The target was a DUF3489 domain-containing protein from Alphaproteobacteria.

Target sequence: MIALLSRQDGATIEVLIAATGWLPHTVRAVLSGLRKKGHRIDRQKDGDAGSVYRILLSPTVEAAPSVSDAAV

Starting minibinder sequence: SAELREALDIAGEADGLLRRARRIPGYRSYAVRIVKVLANDEIEIARDNGYVELRNYAYELRAALAGPPPSIARLLRIARRMKRVSRRLINQ

Here is the predicted structure of the unmutated complex.
Amino acid sequence: MIALLSRQDGATIEVLIAATGWLPHTVRAVLSGLRKKGHRIDRQKDGDAGSVYRILLSPTVEAAPSVSDAAV
Amino acid sequence: SAELREALDIAGEADGLLRRARRIPGYRSYAVRIVKVLANDEIEIARDNGYVELRNYAYELRAALAGPPPSIARLLRIARRMKRVSRRLINQ
Repeated sequence: MIALLSRQDGATIEVLIAATGWLPHTVRAVLSGLRKKGHRIDRQKDGDAGSVYRILLSPTVEAAPSVSDAAV
Repeated sequence: SAELREALDIAGEADGLLRRARRIPGYRSYAVRIVKVLANDEIEIARDNGYVELRNYAYELRAALAGPPPSIARLLRIARRMKRVSRRLINQ
């Protein structure tokens, strides 16, 4: 799933469902969880394809400077 | 449009999860957690596309989930209104 989100074109929910075999709401829950872990998940609307999701930056230390902000 | 179809799919998933939670009490905690995610996604789509009535119902769903949920029946009513509005917009 992260590999598809890392592509320059990103991925729609339909693409993510097809690649994982997961239920649509499971895909959305995993996307939300990735954001909570520090991944920058961008959503762009595409009038023909709907929402396209993409990771803008790696969730590494420089992309998530809140390592010292990891309270509880 | 594709965004309206996506909004209808989100509302349908919320409805389905809540119906299962009403039928299976042990499923309630899971369903509520996932429906919070769905409400946020619905808000984003409705806001970005100017679907005011849909946005207002999605906000109502999120607000009901922010505190102790009042009942599955109330959450279901909101989700069904989101579904109805989305379907109506598709058919316009």

Every structure and binding effect described here was predicted by computation, not measured.

The first candidate carried the binder replacements p.Ile10Pro and p.Asn49Arg. Ile10 had rested against target Arg28, while Asn49 had grazed target Lys45. Introduced into the starting design, the pair produced a large loss in predicted binding. No reliable bound arrangement emerged. Proline may have disrupted the binder's first helix, and arginine may have repelled the lysine.

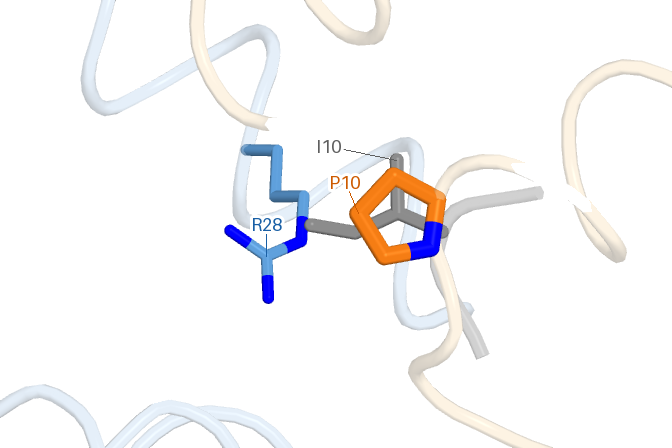
Binder p.Ile10Pro overlaid on the earlier pose near target Arg28, with the old side chain gray, the new one orange and the target blue. Only one of the repeated predictions is pictured each time, with dashes for its possible hydrogen bonds; the text goes by what most predictions agree on, which may be fewer bonds.

The next candidate combined p.Glu6Asp, p.Leu17Ala, p.Ile34Val and p.Ile45Tyr. Glu6 had formed a salt bridge with target Arg28 and hydrogen-bonded to target Ser51. Leu17 and Ile34 had touched target His25, and Ile45 had brushed target Arg43 and Ser51. Against the running best, still the starting design, the set likely lost heavily on binding. Its placement was uncertain, but the shortened side chains may have fallen short of their partners.

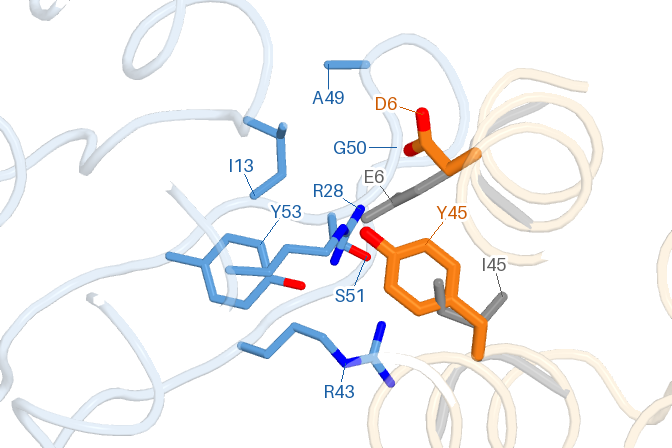
Binder p.Glu6Asp and p.Ile45Tyr overlaid near target Arg28, Arg43 and Ser51.

With p.Glu3Gln and p.Leu38Asp, the changes fell on Glu3, which had contacted target Lys45 and Gly50, and Leu38, which had lain against target His25 and Arg28. In terms of predicted binding, this was a long step backward. No dependable complex was obtained. Burying a charge in place of leucine was a plausible cost, though it was not tested alone.

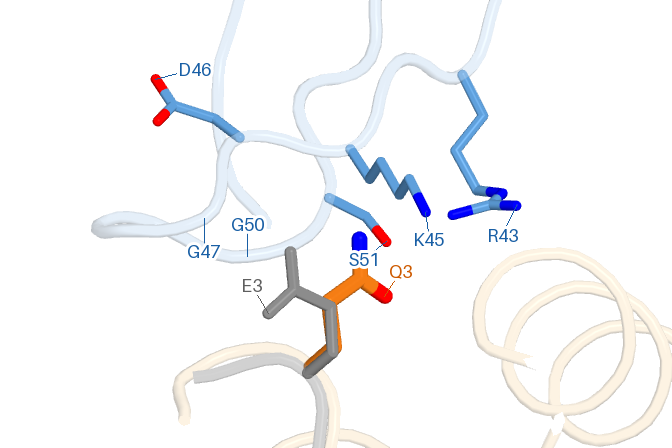
Binder p.Glu3Gln overlaid near target Lys45 and Gly50.

Next came p.Ala2Leu, p.Glu3Leu, p.Ile10Met and p.Val37Glu. On the target, Ala2 had touched Ala49, Glu3 had touched Lys45 and Gly50, Ile10 had met Arg28, and Val37 had met Arg28 and Ser32. Predicted affinity worsened sharply. The new contacts could not be trusted, leaving the cause unresolved.

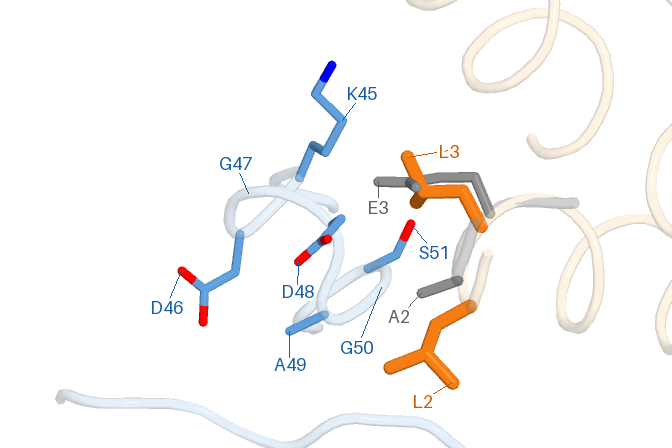
Binder p.Glu3Leu and p.Ala2Leu near target Lys45, Ala49 and Gly50.

Another candidate paired p.Ile10Glu with p.Glu44Tyr. Ile10 had leaned on target Arg28, and Glu44 had held target Arg43 through a salt bridge and a backbone hydrogen bond. For this pair, computed binding was much lower, with no clear placement. Tyrosine could not supply the charge that suited the target's Arg43, which may have contributed.

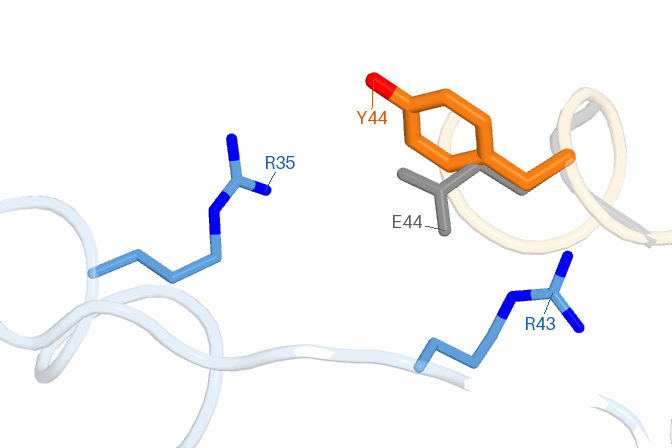
Binder p.Glu44Tyr overlaid near target Arg35 and Arg43.

The replacements p.Ala2Val and p.Glu44Arg altered residues that had engaged target Ala49 and Arg43, respectively. Introduced into the running best, they produced a large predicted loss in binding. The complex was poorly defined, and turning a salt bridge into a meeting of positive charges offered a likely explanation.

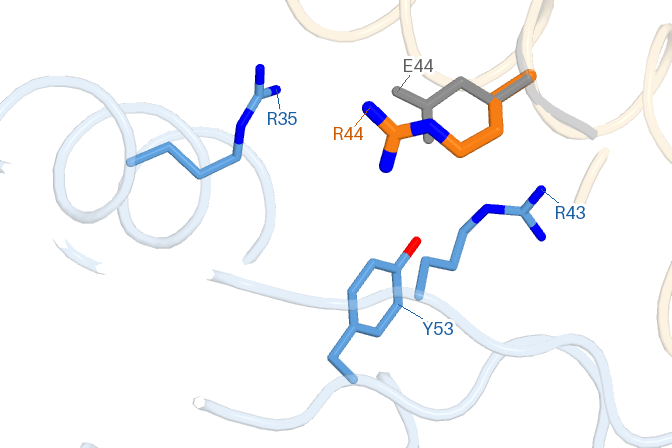
Binder p.Glu44Arg overlaid near target Arg35, Arg43 and Tyr53.

The following candidate carried p.Ile24Glu and p.Asn49Asp. Ile24, in a binder loop, had made no lasting target contact, and Asn49 had only skimmed target Lys45. Against the running best, the pair won on predicted binding and was carried forward. Asp49 formed a salt bridge with that lysine, while Glu24 stayed off the interface and Glu3 lost contact with target Gly50. The new charge pairing probably helped, although neither replacement was isolated.

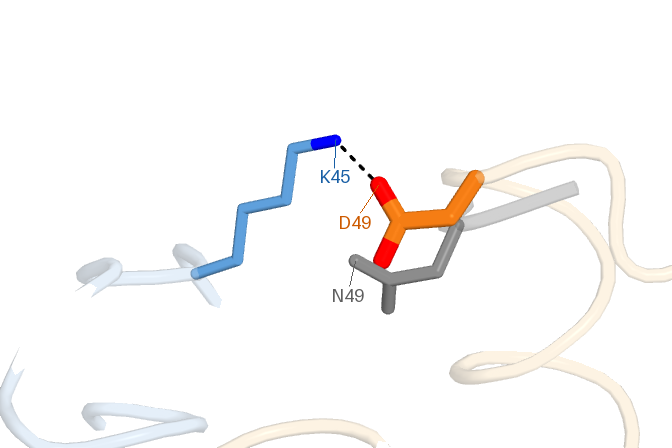
Binder p.Asn49Asp near target Lys45.

On that background came p.Glu3Met, p.Glu13Gln, p.Ile34Met and p.Ala73Arg. Glu3 had touched target Lys45, and Glu13 had lain against target Pro24 and His25, hydrogen-bonding to the latter. Ile34 had also touched that histidine, while Ala73 had no steady partner. In terms of modelled binding, the set was an improvement and became the running best.

Met3 kept the lysine contact. Gln13 retained target Pro24 and the hydrogen bond to the histidine's backbone, while binder Tyr30 now also hydrogen-bonded to the histidine. Met34 spanned target His25 and Ala29, and Arg73 remained uninvolved. A better fit around the histidine may have accounted for the gain.

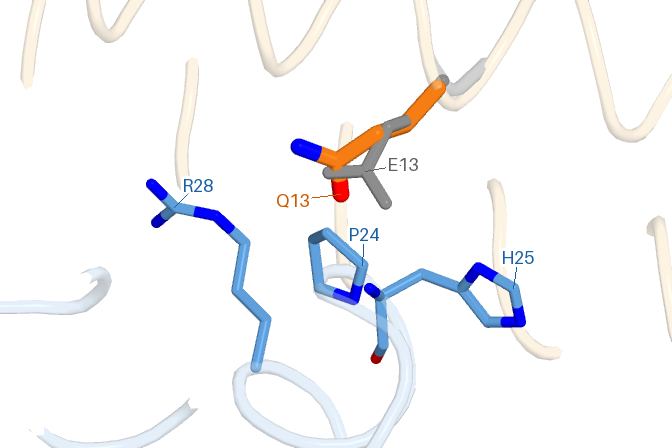
Binder p.Glu13Gln near target Pro24, His25 and Arg28.

Then p.Leu17Val and p.Asp49Tyr were tried. Leu17 had rested on target His25, and Asp49 had paired with target Lys45. Predicted affinity worsened greatly, and no credible complex formed. Losing the acid probably mattered, and the shorter, beta-branched valine may have suited the helix less well than leucine.

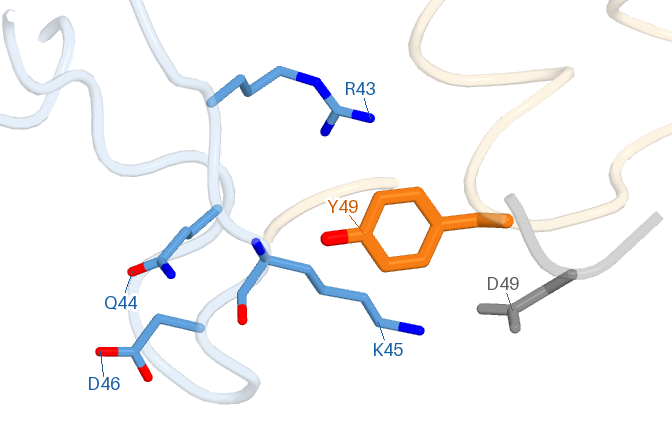
Binder p.Asp49Tyr overlaid near target Arg43 and Lys45.

The pair p.Leu17Phe and p.Ile45Leu changed the same neighbor of target His25, along with a residue lightly touching target Arg43 and Ser51. For this candidate, expected binding was far lower. Its position on the target was unresolved. Both replacements preserved hydrophobic character, suggesting that shape mattered at one or both sites.

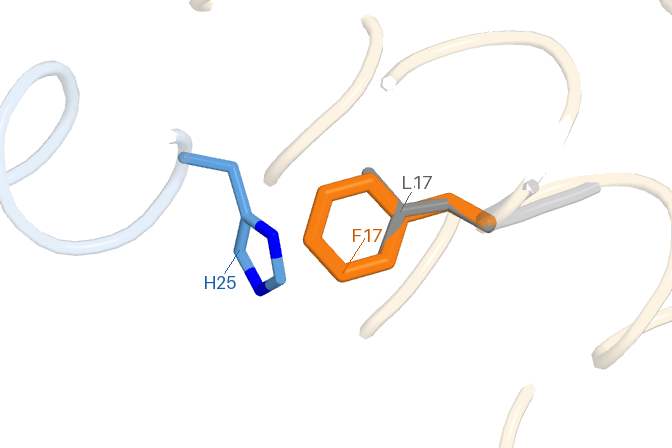
Binder p.Leu17Phe overlaid near target His25.

A further candidate joined p.Glu6Ser to p.Val37Tyr. Glu6 had been salt-bridged to target Arg28 and hydrogen-bonded to target Ser51 and Tyr53, while Val37 had sat against target Arg28, Ala29 and Ser32. Introduced into the running best, these produced a steep loss in computed binding, without a settled arrangement. Serine lacked glutamate's charge and reach, and tyrosine may have crowded the target helix.

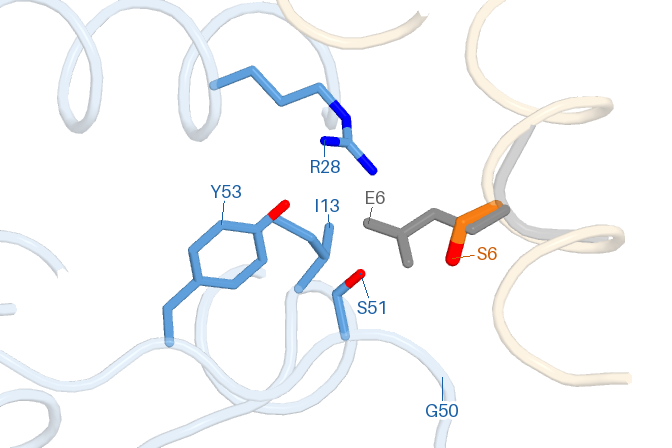
Binder p.Glu6Ser overlaid near target Arg28, Ser51 and Tyr53.

The replacements p.Asp41Glu and p.Asp49Glu lengthened acids that had formed salt bridges with target Arg28 and Lys45, respectively. Against the running best, they were predicted to lose on binding. Both bridges survived, and Glu41 even added a bridge to target Arg35 and a hydrogen bond to target Tyr53. However, binder Glu6 lost its bond to that tyrosine, and Ala2 left target Ala49. The contacts did not clearly explain the loss, though longer, more flexible side chains may have cost more to hold in place.

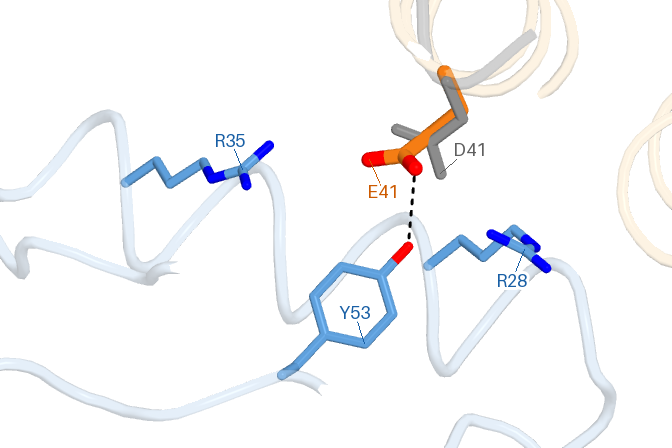
Binder p.Asp41Glu near target Arg28, Arg35 and Tyr53.

The next set comprised p.Arg5Leu, p.Asp41Glu, p.Asp49Asn and p.Leu76Glu. The aspartates had paired with target Arg28 and Lys45, whereas Arg5 and Leu76 had lacked stable target contacts. In terms of predicted binding, this was a major step backward. No trustworthy placement resulted. Neutralizing position 49 could have hurt, as could a charge at position 76 if it unsettled the binder's fold.

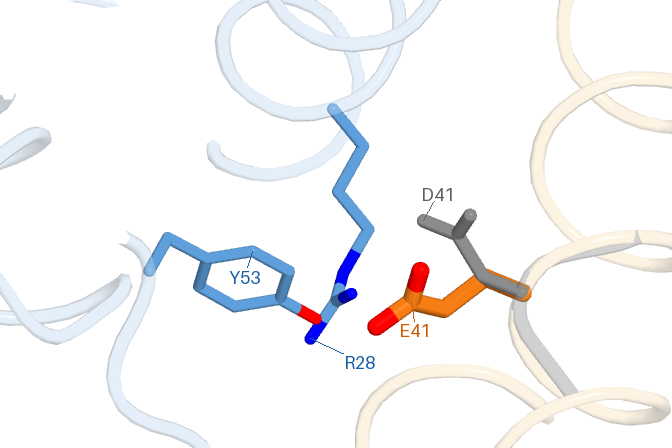
Binder p.Asp41Glu overlaid near target Arg28 and Tyr53.

After that came p.Leu17Pro, p.Met34Leu, p.Ile45Arg and p.Asp48Asn. Leu17 and Met34 had contacted target His25, with Met34 also reaching target Ala29. Ile45 had grazed target Arg43 and Ser51, and Asp48 had salt-bridged to that arginine. Modelled affinity worsened severely, leaving the contacts unknown. Proline may have distorted the first helix, while adding a base and removing an acid probably made the surface less welcoming to the target's arginine.

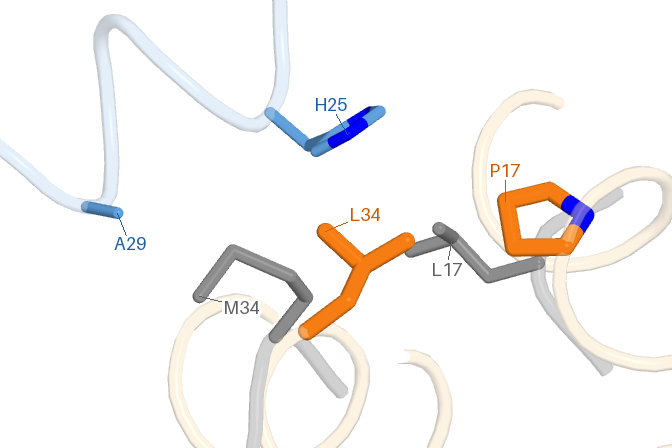
Binder p.Met34Leu and p.Leu17Pro overlaid near target His25 and Ala29.

Another candidate combined p.Glu6Arg, p.Ile10Leu, p.Val37Pro and p.Asp48Ser. Glu6, Ile10 and Val37 had all engaged target Arg28, among other neighbors, and Asp48 had paired with target Arg43. For this set, predicted binding was much lower. The binder found no convincing position. Reversing one acid's charge and removing another's, both opposite arginines, was a plausible cause, but no single replacement could be blamed.

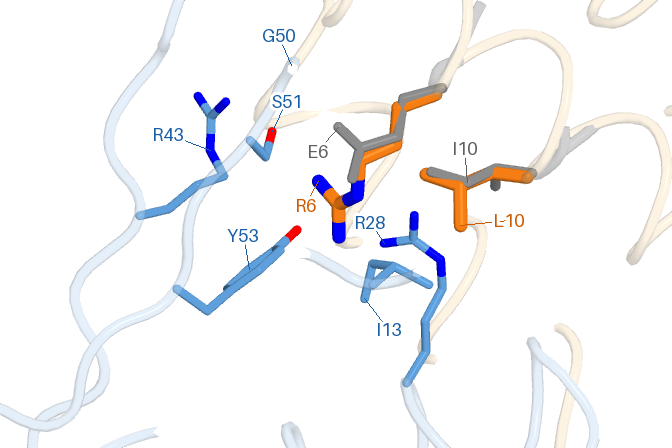
Binder p.Glu6Arg and p.Ile10Leu overlaid near target Arg28, Ser51 and Tyr53.

The replacements p.Ala7Leu and p.Tyr57Leu lay in the binder's first and third helices, where neither old residue had consistently touched the target. Introduced into the running best, they produced a large gain in predicted binding and were kept. Neither leucine made steady target contact. Elsewhere, binder Tyr30 settled against target His25, and Glu44 and Ile45 against target Arg43. Ala2 left target Ala49, and Glu6 lost its packing with target Arg28 and its bond to target Tyr53. The effect was probably indirect, perhaps through better packing among the binder's helices.

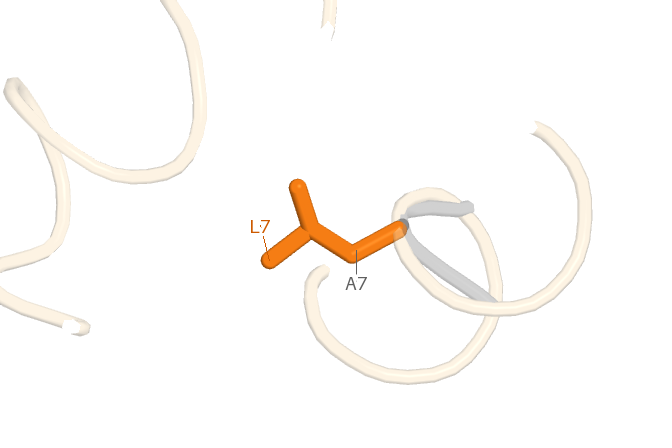
Binder p.Ala7Leu, with no target residue close enough to be drawn.

To this were added p.Ser29Arg, p.Val35Ala, p.Val37Pro and p.Pro68Arg. Only Val37 had steadily contacted the target, at Arg28, Ala29 and Ser32. Ser29 and Val35 shared its helix, and Pro68 sat in a loop. Against the running best, the set won on computed binding and was retained. Pro37 touched target Ala29 and Ser32, and the other new residues stayed off the interface. Binder Gln13 gained packing against target His25 as Tyr30 lost it. Proline was evidently tolerated here, perhaps for its compactness, but the contacts did not explain the gain.

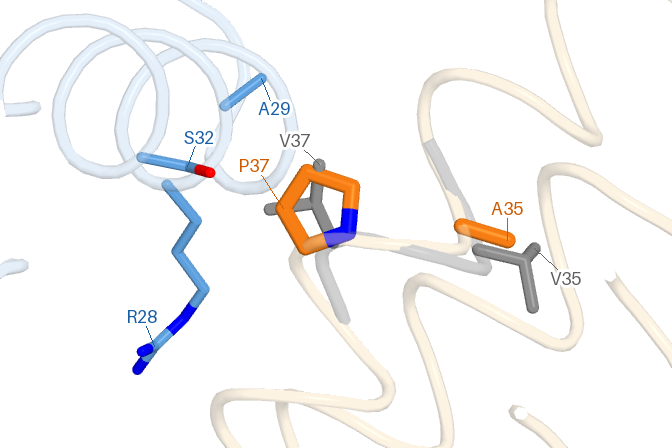
Binder p.Val37Pro and p.Val35Ala with target Arg28, Ala29 and Ser32.

That candidate was the overall best, with a confidently modelled interface and far better predicted binding than the start. It carried p.Glu3Met, p.Ala7Leu, p.Glu13Gln, p.Ile24Glu, p.Ser29Arg, p.Ile34Met, p.Val35Ala, p.Val37Pro, p.Asn49Asp, p.Tyr57Leu, p.Pro68Arg and p.Ala73Arg.

Final sequence: SAMLRELLDIAGQADGLLRRARREPGYRRYAVRMAKPLANDEIEIARDDGYVELRNLAYELRAALAGRPPSIRRLLRIARRMKRVSRRLINQ

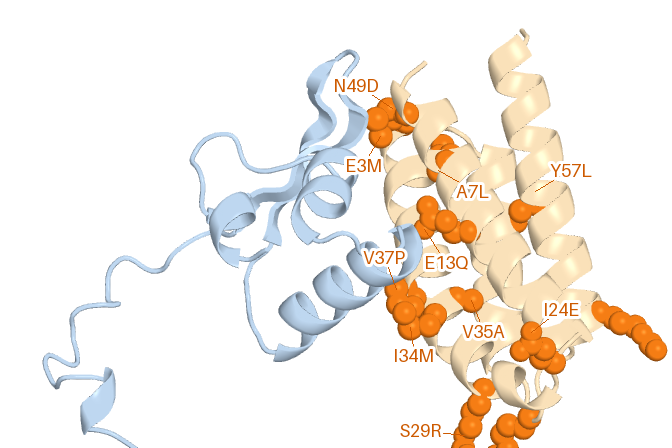
The final complex, with the target pale blue, the binder pale orange and side chains differing from the start as orange spheres.

The predictions favored a binder whose first two helices presented acids to the target's basic residues: Glu6 and Asp41 to Arg28, Glu44 to Arg35 and Arg43, Asp48 to Arg43, and Asp49 to Lys45. Length appeared to matter too, since aspartates at 41 and 49 together outperformed glutamates. Around target His25, they favored hydrophobic Leu17, Met34 and Leu38, with hydrogen bonds from Gln13 and Tyr30. Ile10 suited target Arg28, and a compact residue at 37 suited target Ala29 and Ser32. Away from the interface, leucines at 7 and 57 jointly brought a large predicted gain.

The predictions disfavored candidates that removed or reversed those acids, put charges at binder positions 10, 37 or 38, placed tyrosine at 37, reshaped Leu17, or introduced proline into the first helix. Because every candidate carried several replacements, these preferences remained inferences from combinations.